Scientist: The target is a YugN-like family protein, or possibly one domain of it: MRFEATEFESLKVDLNRLDDIMESHGLVRAGQWDYERVTYDRKFEIREGIFYLRIQGLAVEGDVGKHDAVIQLMTPLLGKHYYPHGVEYGEGEEFPKHLVTSCEKLLADVKKDATNFAW

The starting binder is a 120-residue nanobody: QVQLQESGGGLVQPGGSLRLSCAASGSDFSFDLMGWYRQDPGKGRELVALIFDNGFPRYAGSVKGRFTISRDNAKNTVYLEMSSLKPEDTAVYYCNALYVDSSGKLIDFWGQGTQVTVSS

Folding the sequences together gives this model.
């Protein structure tokens, strides 16, 4: 599921600020080590299964390894974990309404915080 | 196999204009991002402009107001309109396309590059 209505594409934020913002909302750095890309995941373990909210970004200035990067955010994703295949973020997945509502609220709060430090 | 083909590079005088095009072939999907990077010999590749699939553009500070990025999702093609060109804009310009697959993985595709030279 893609959260296109959030318009995260409008946000460009210093990496150091972005790391603090994401941590304060329970998103942790995830994925492979990359000097040009960042990935933040929040795991939801609920009655309906295991789900991940994923926010990705690209270094458009500086380098992720040097803490001076400026990050362009991408559209947030919600995916379901399917054992043993991993998380599926593709189209055609249905999600519990209470989870989607919680993610929308969380993303609105993240966007509000990120906008205070946006370029 | 995805292939990106740039066109529109060349030699132009300072203050002149060029239009770069990059067409993607070999994909049944639209790209989440398309963009342009440039590189001088012996230097790192730098972002020039990118554009999301919803049409939202982002520019490097050095080109903002002079360059315009656009895309045609039906043709999987990205364009860079360059105006008020300066000698500092001389570089090889590379097309980039980014796809987010169903597993959430970021996959890059790159063109071969096109030379832009701004000289009197």
């Amino acid at each position: 599921m893609r959260f296109e209505a959030t318009e995260f594409e409008s946000l460009k934020v210093d990496l150091n600020r972005l790391d603090d913002i994401m941590e304060s909302h329970g998103l942790v750095r995830a994925g492979q080590w990359d000097y040009e890309r960042v990935t933040y995941d929040r795991k939801f373990e609920i009655r309906e299964g295991i789900f991940y909210l994923r926010i990705q970004g690209l270094a458009v200035e500086g380098d992720v390894g040097k803490h001076d990067a400026v990050i362009q955010l991408m559209t947030p994703l919600l995916g379901k974990h399917y054992y043993p295949h991993g998380v599926e973020y593709g189209e055609g997945e249905e999600f519990p309404k209470h989870l989607v509502t919680s993610c929308e609220k969380l993303l609105a709060d993240v966007k509000k915080d990120a906008t205070n430090f946006a370029w | 196999q995805v292939q990106l083909q740039e066109s529109g590079g060349g030699l132009v005088q300072p203050g002149g204009s060029l239009r770069l095009s990059c067409a993607a072939s070999g994909s049944d999907f639209s790209f989440d991002l398309m963009g342009w990077y440039r590189q001088d010999p012996g230097k790192g590749r730098e972002l020039v402009a990118l554009i999301f699939d919803n049409g939202f553009p982002r520019y490097a500070g050095s080109v903002k107001g002079r360059f315009t990025i656009s895309r045609d999702n039906a043709k999987n093609t990205v364009y860079l309109e360059m105006s008020s060109l300066k000698p500092e804009d001389t570089a090889v310009y590379y097309c980039n396309a980014l796809y987010v697959d169903s597993s959430g993985k970021l996959i890059d595709f790159w063109g071969q590059g096109t030379q832009v030279t701004v000289s009197s």

Where do they meet?

Colleague: Mostly on the target's strands and loops. The binder's CDR2 lies against target E9, S10, K12, Q72 and M74, while CDR3 reaches target R37, R54, Q56, M74 and Y89. Numbering is sequential along each chain, without an antibody scheme. All structures and outcomes here are computed, and none has been measured.

Scientist: Binder F52, in CDR2, rests against target E9, Q72 and M74. Is the F52L variant worse at binding than the starting design?

Colleague: Yes, it is predicted to be far worse. No reliable bound arrangement emerges, so I can only infer that leucine poorly replaces the broad, flat ring.

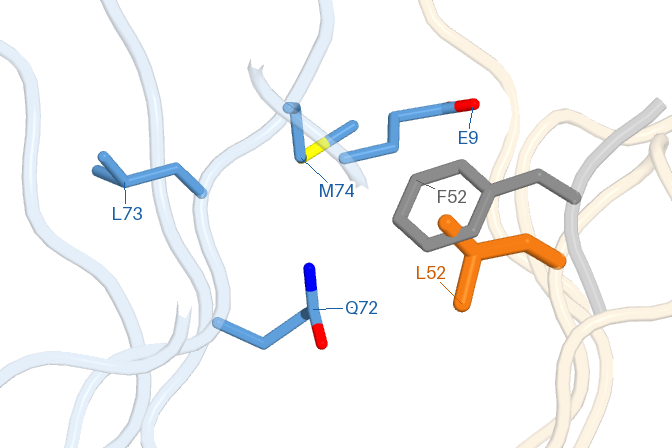
Binder change F52L beside target E9, Q72, L73 and M74, with the old side chain gray, the new one orange and target residues blue. In every panel, a dashed line is a polar contact in that particular model; the text goes by what most predictions agree on, which may be fewer bonds.

Scientist: Binder F56, also in CDR2, touches target E9 and S10. What's the verdict on F56V?

Colleague: Unfavorable: weaker predicted binding, so the starting design remains our baseline. Valine makes no lasting contact, probably because it lacks the ring's reach.

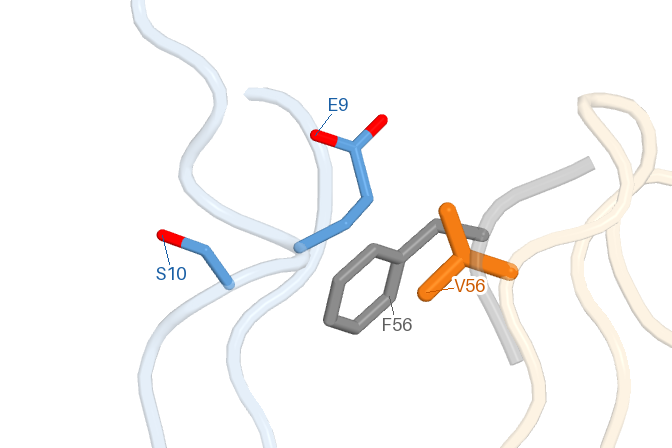
Binder change F56V beside target E9 and S10.

Scientist: In CDR3, binder S103 only grazes target R54, V87 and Y89. Does S103R improve or worsen binding?

Colleague: It improves predicted binding and joins the baseline. Arginine lies against target H85 and hydrogen-bonds to its backbone, suggesting that the longer side chain finds partners beyond serine's reach.

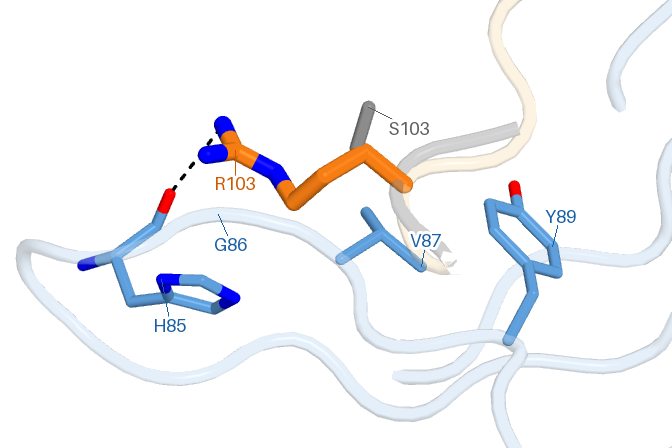
Binder change S103R with target H85, G86, V87 and Y89.

Scientist: Binder L98, in CDR3, leans on target M74. How does L98P compare with the baseline in affinity?

Colleague: It falls far short in the prediction, with no dependable docking. Proline restricts the backbone and lacks an amide hydrogen, so it may distort the base of CDR3.

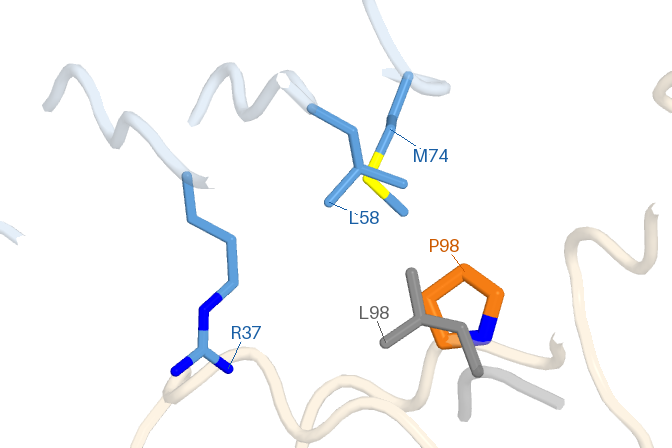
Binder change L98P near target R37, L58 and M74.

Scientist: Binder R58, in CDR2, hydrogen-bonds to target Q72 and the S10 backbone, and presses against target K12 and Q72. Is R58H worse than the baseline?

Colleague: No, it is predicted to be better, and it is carried forward. Histidine gives up those hydrogen bonds and sits against target K12 and V60, while binder L98 gains contact with target L58. Removing a positive charge beside the target's lysine plausibly helps, as may the ring's fit.

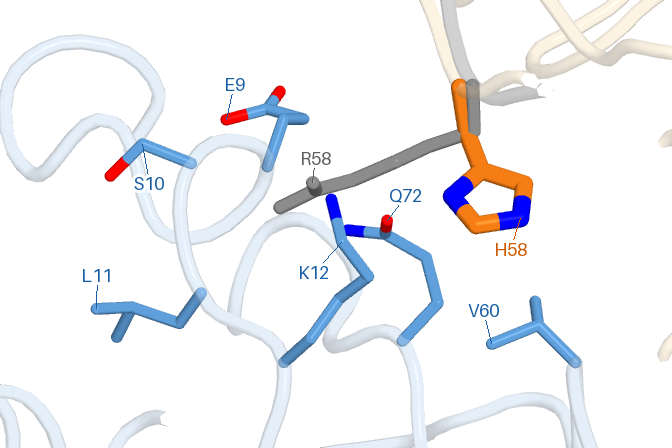
Binder change R58H with target S10, K12, V60 and Q72.

Scientist: On this baseline, binder F56 still meets target E9 and S10. What's the verdict on F56V now?

Colleague: Indifferent: no real change in predicted binding, and phenylalanine stays. Valine just brushes target E9. The same change hurt earlier, so the ring may matter less with S103R+R58H in place.

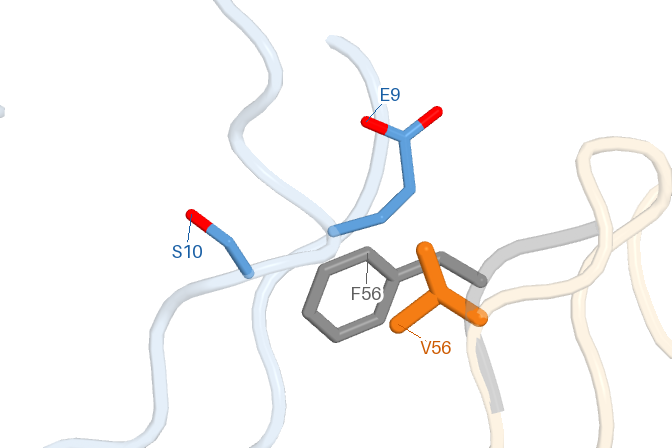
Binder change F56V next to target E9 and S10.

Scientist: Binder D32, in CDR1, forms a salt bridge with target R2. Can you tell me whether D32E helps or hurts?

Colleague: Neither; the prediction looks neutral, so aspartate stays. Glutamate keeps the bridge, touches target M74 and hydrogen-bonds to target T75. It also brings its negative charge near target E9, which may cancel those gains.

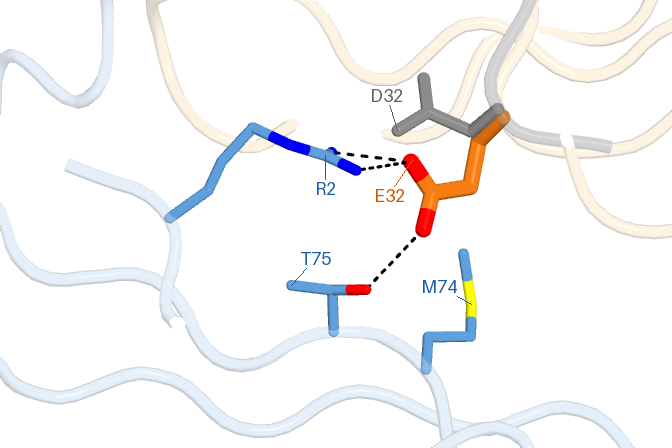
Binder change D32E with target R2, M74 and T75.

Scientist: In CDR3, binder S102 shares a backbone-to-backbone hydrogen bond with target Y89, while binder I107 has no consistent contact. How does S102D+I107L compare with the baseline?

Colleague: Its predicted affinity falls short. Aspartate keeps the backbone bond and adds contact with target G90, while leucine finds no stable partner. These contacts don't explain the loss, and neither change can be blamed alone.

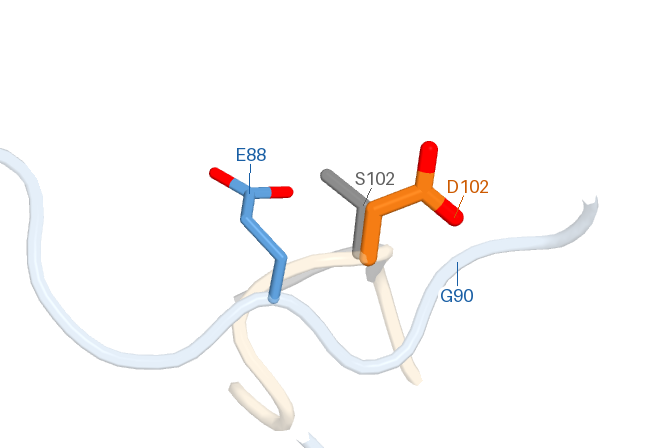
Binder change S102D near target E88 and G90.

Scientist: Back to binder F52, against target E9, Q72 and M74. Is F52H worse than the baseline?

Colleague: No, it is predicted to be equivalent, and phenylalanine remains. Histidine keeps those contacts and hydrogen-bonds to target Q72. Binder L33 and N54 pick up target M74 and E9 respectively, while binder L98 loses target L58. Given the leucine result, a flat ring seems to be what counts.

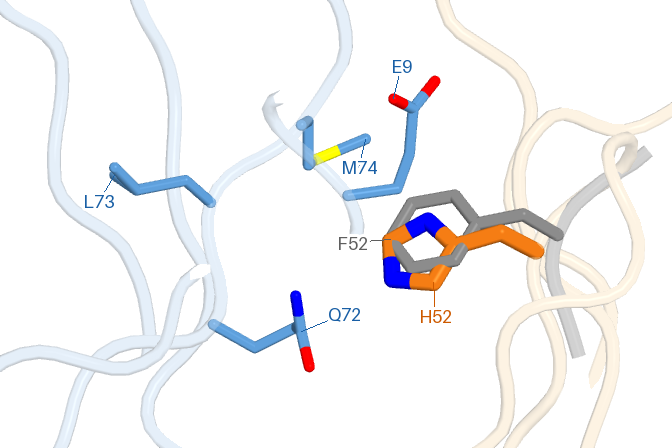
Binder change F52H with target E9, Q72, L73 and M74.

Scientist: Binder P57, in CDR2, has no persistent contact, and binder L98 touches target L58 and M74. What's the verdict on P57T+L98I?

Colleague: Favorable: stronger predicted binding, and both enter the baseline. Threonine skims target K12, and isoleucine keeps only target L58. Binder F56 gains target E7, while binder D53 loses its salt bridge to target R2. Replacing proline might let CDR2 settle differently, but this variant alone cannot divide the credit.

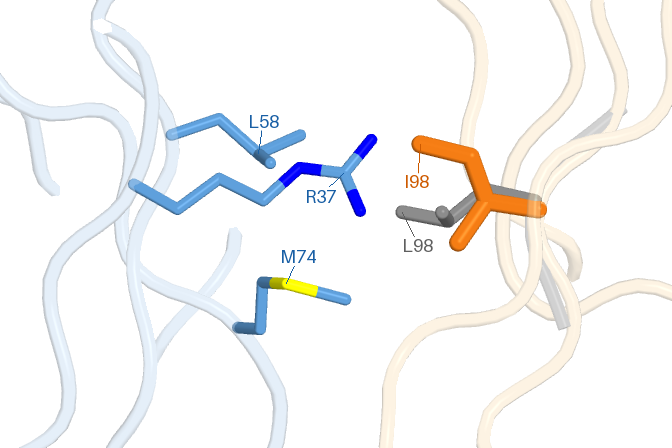
Binder change L98I beside target R37, L58 and M74.

Scientist: Binder G104, in CDR3, hydrogen-bonds through its backbone to target R54 and Q56. Does G104L improve or worsen binding?

Colleague: It greatly worsens predicted binding. Leucine contacts target R54, L77 and Y89, and binder S102 gains a hydrogen bond to target E88, but glycine's backbone bonds disappear. Having no side chain probably lets the loop approach closely enough to make them.

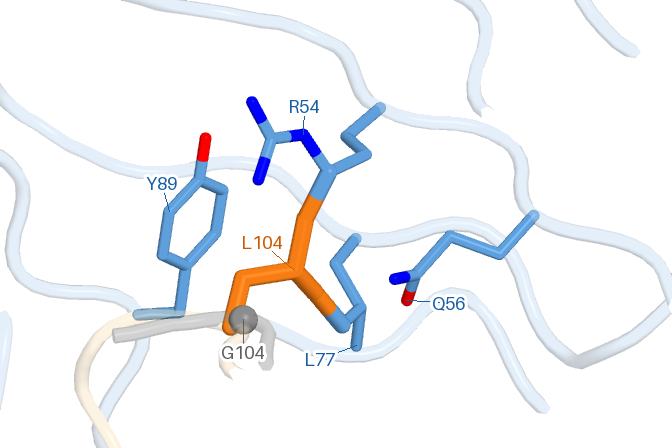
Binder change G104L among target R54, Q56, L77 and Y89.

Scientist: Binder H58 sits against target K12 and V60. How does H58L compare with the baseline?

Colleague: It falls far below it in predicted affinity. Leucine touches the same residues, binder D53 regains its bridge to target R2, and binder L106 adds a backbone hydrogen bond to target R37. The contacts leave the drop unexplained, though histidine's shape or polarity may matter. Simply removing arginine's charge appears insufficient.

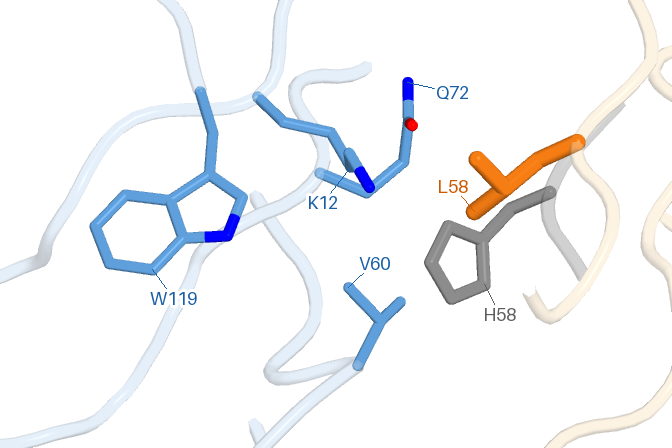
Binder change H58L with target K12, V60, Q72 and W119.

Scientist: Binder V100, in CDR3, lightly brushes target Q56, M74 and L77. Is V100I worse?

Colleague: No, it is modelled as equivalent, so valine stays. Isoleucine settles against target M74, but the extra carbon apparently adds too little to matter.

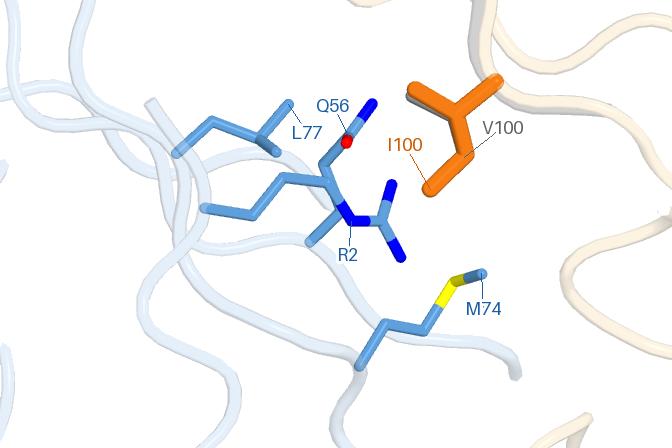
Binder change V100I near target R2, Q56, M74 and L77.

Scientist: Binder I98 rests on target L58. What's the verdict on reverting it with I98L?

Colleague: Indifferent: predicted binding hardly moves, and isoleucine stays. Leucine touches both target L58 and M74 again. Since either residue serves, P57T probably supplied the earlier pair's gain.

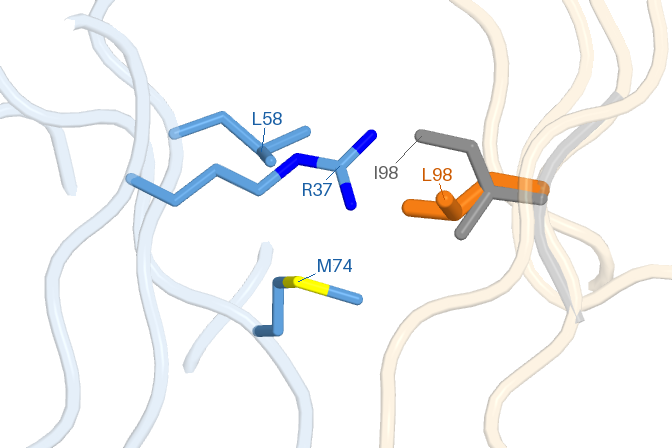
Binder change I98L beside target R37, L58 and M74.

Scientist: Binder D32 still pairs its charge with target R2. Does D32N help or hurt?

Colleague: Neither, according to the prediction, so the baseline holds. Uncharged asparagine loses the salt bridge and scarcely meets target R2, suggesting that this bridge contributes little.

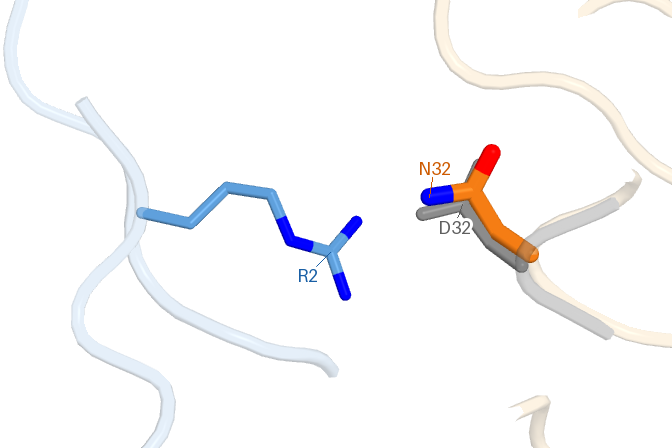
Binder change D32N next to target R2.

Scientist: Binder N54, in CDR2, hydrogen-bonds to target E9. How does N54R compare in affinity?

Colleague: It closely matches the baseline in the prediction and isn't kept. Arginine forms a salt bridge with target E9, lies against target E4 and hydrogen-bonds to that residue's backbone. The cost of immobilizing a long side chain and stripping its water may offset these gains.

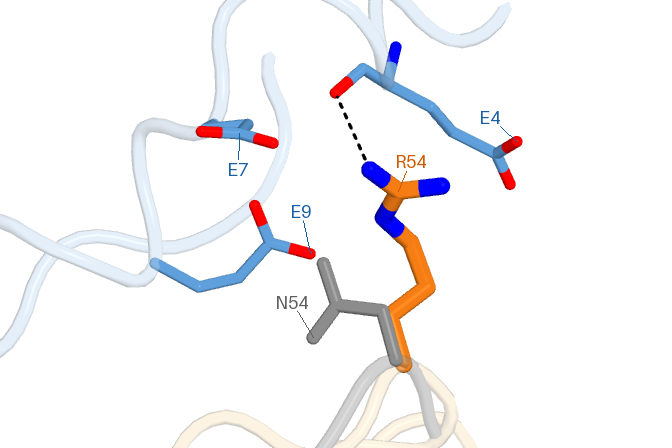
Binder change N54R with target E4, E7 and E9.

Scientist: D32Y puts an aromatic ring in place of the binder's salt bridge to target R2. Is that variant worse?

Colleague: No, predicted binding is about equal, and aspartate remains. Tyrosine contacts target R2, E9, M74 and T75, hydrogen-bonding to E9 and the T75 backbone. Meanwhile, binder F52 loses target M74, and binder G104 loses its bond to target R54. The gains and losses may balance.

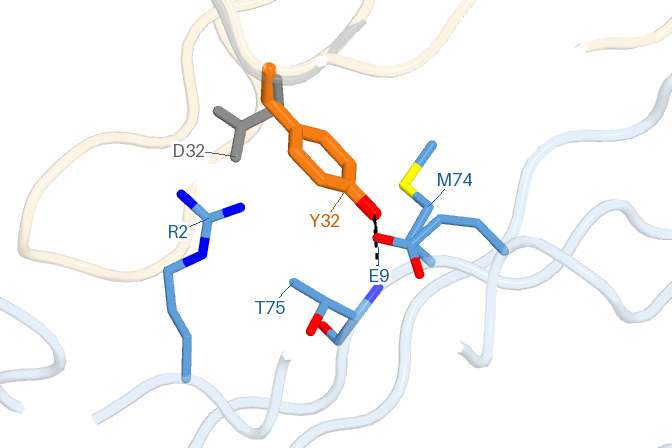
Binder change D32Y among target R2, E9, M74 and T75.

Scientist: The baseline's F52 covers target E9, Q72 and M74. What's the verdict on F52R?

Colleague: Strongly unfavorable: much weaker predicted binding, with no trustworthy placement on the target. Although target E9 offers an opposite charge, a flexible arginine presumably cannot stand in for a compact aromatic ring.

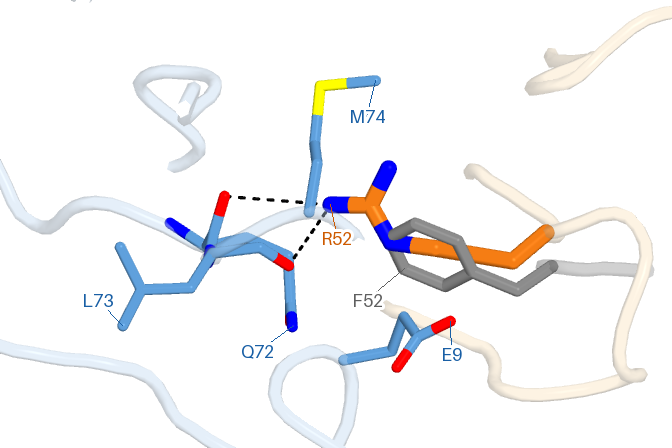
Binder change F52R with target E9, Q72, L73 and M74.

Scientist: In the current baseline, binder R103 forms a salt bridge with target E88. Does R103K improve or worsen binding?

Colleague: Neither; it is predicted to be neutral, and arginine stays. Lysine makes the same bridge, suggesting that either long, positive side chain will do.

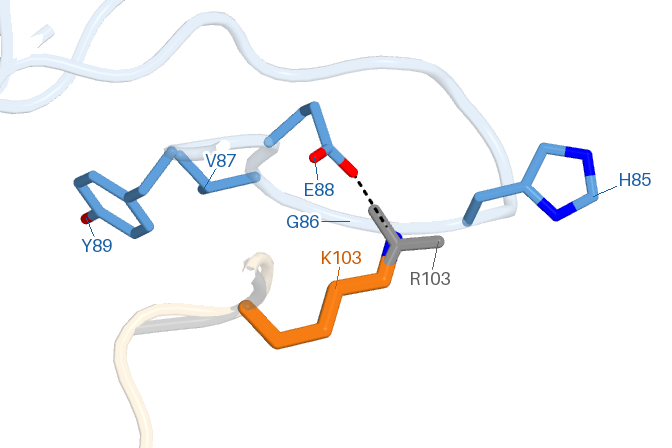
Binder change R103K with target H85, G86, V87, E88 and Y89.

Scientist: Which design comes out best overall?

Colleague: The one carrying P57T+R58H+L98I+S103R, predicted to bind far better than the start, with a confidently modelled interface: QVQLQESGGGLVQPGGSLRLSCAASGSDFSFDLMGWYRQDPGKGRELVALIFDNGFTHYAGSVKGRFTISRDNAKNTVYLEMSSLKPEDTAVYYCNAIYVDSRGKLIDFWGQGTQVTVSS

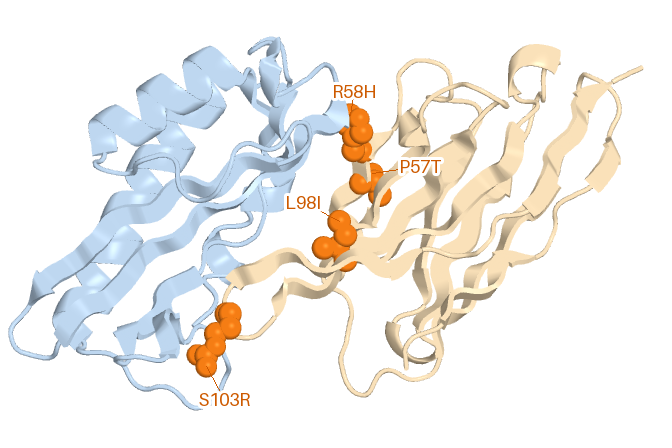
The whole final complex, with the target pale blue, the binder pale orange and side chains that differ from the start as orange spheres.

Scientist: So what does this target want from a binder?

Colleague: In CDR2, the predictions favor a flat ring, phenylalanine or histidine, at binder position 52, over target E9, Q72 and M74. At binder 58, beside target K12 and V60, they prefer histidine to arginine or leucine. Threonine probably beats proline at binder 57, while the value of binder F56 depends on the surrounding sequence.

In CDR3, they favor leucine or isoleucine at binder 98 against target L58, a long positive side chain at binder 103 near target E88, and glycine at binder 104 for backbone bonds to target R54 and Q56. Binder L106 and D108 engage target R37, and the binder's framework L47 meets target V60, though no variant tests them.

Binder positions 32, 54 and 100 tolerate the replacements tried, but extra contacts there bring no predicted gain. The predictions argue against S102D+I107L as a pair, and most strongly against leucine or arginine at binder 52, leucine at binder 58, proline at binder 98 and leucine's bulk at binder 104.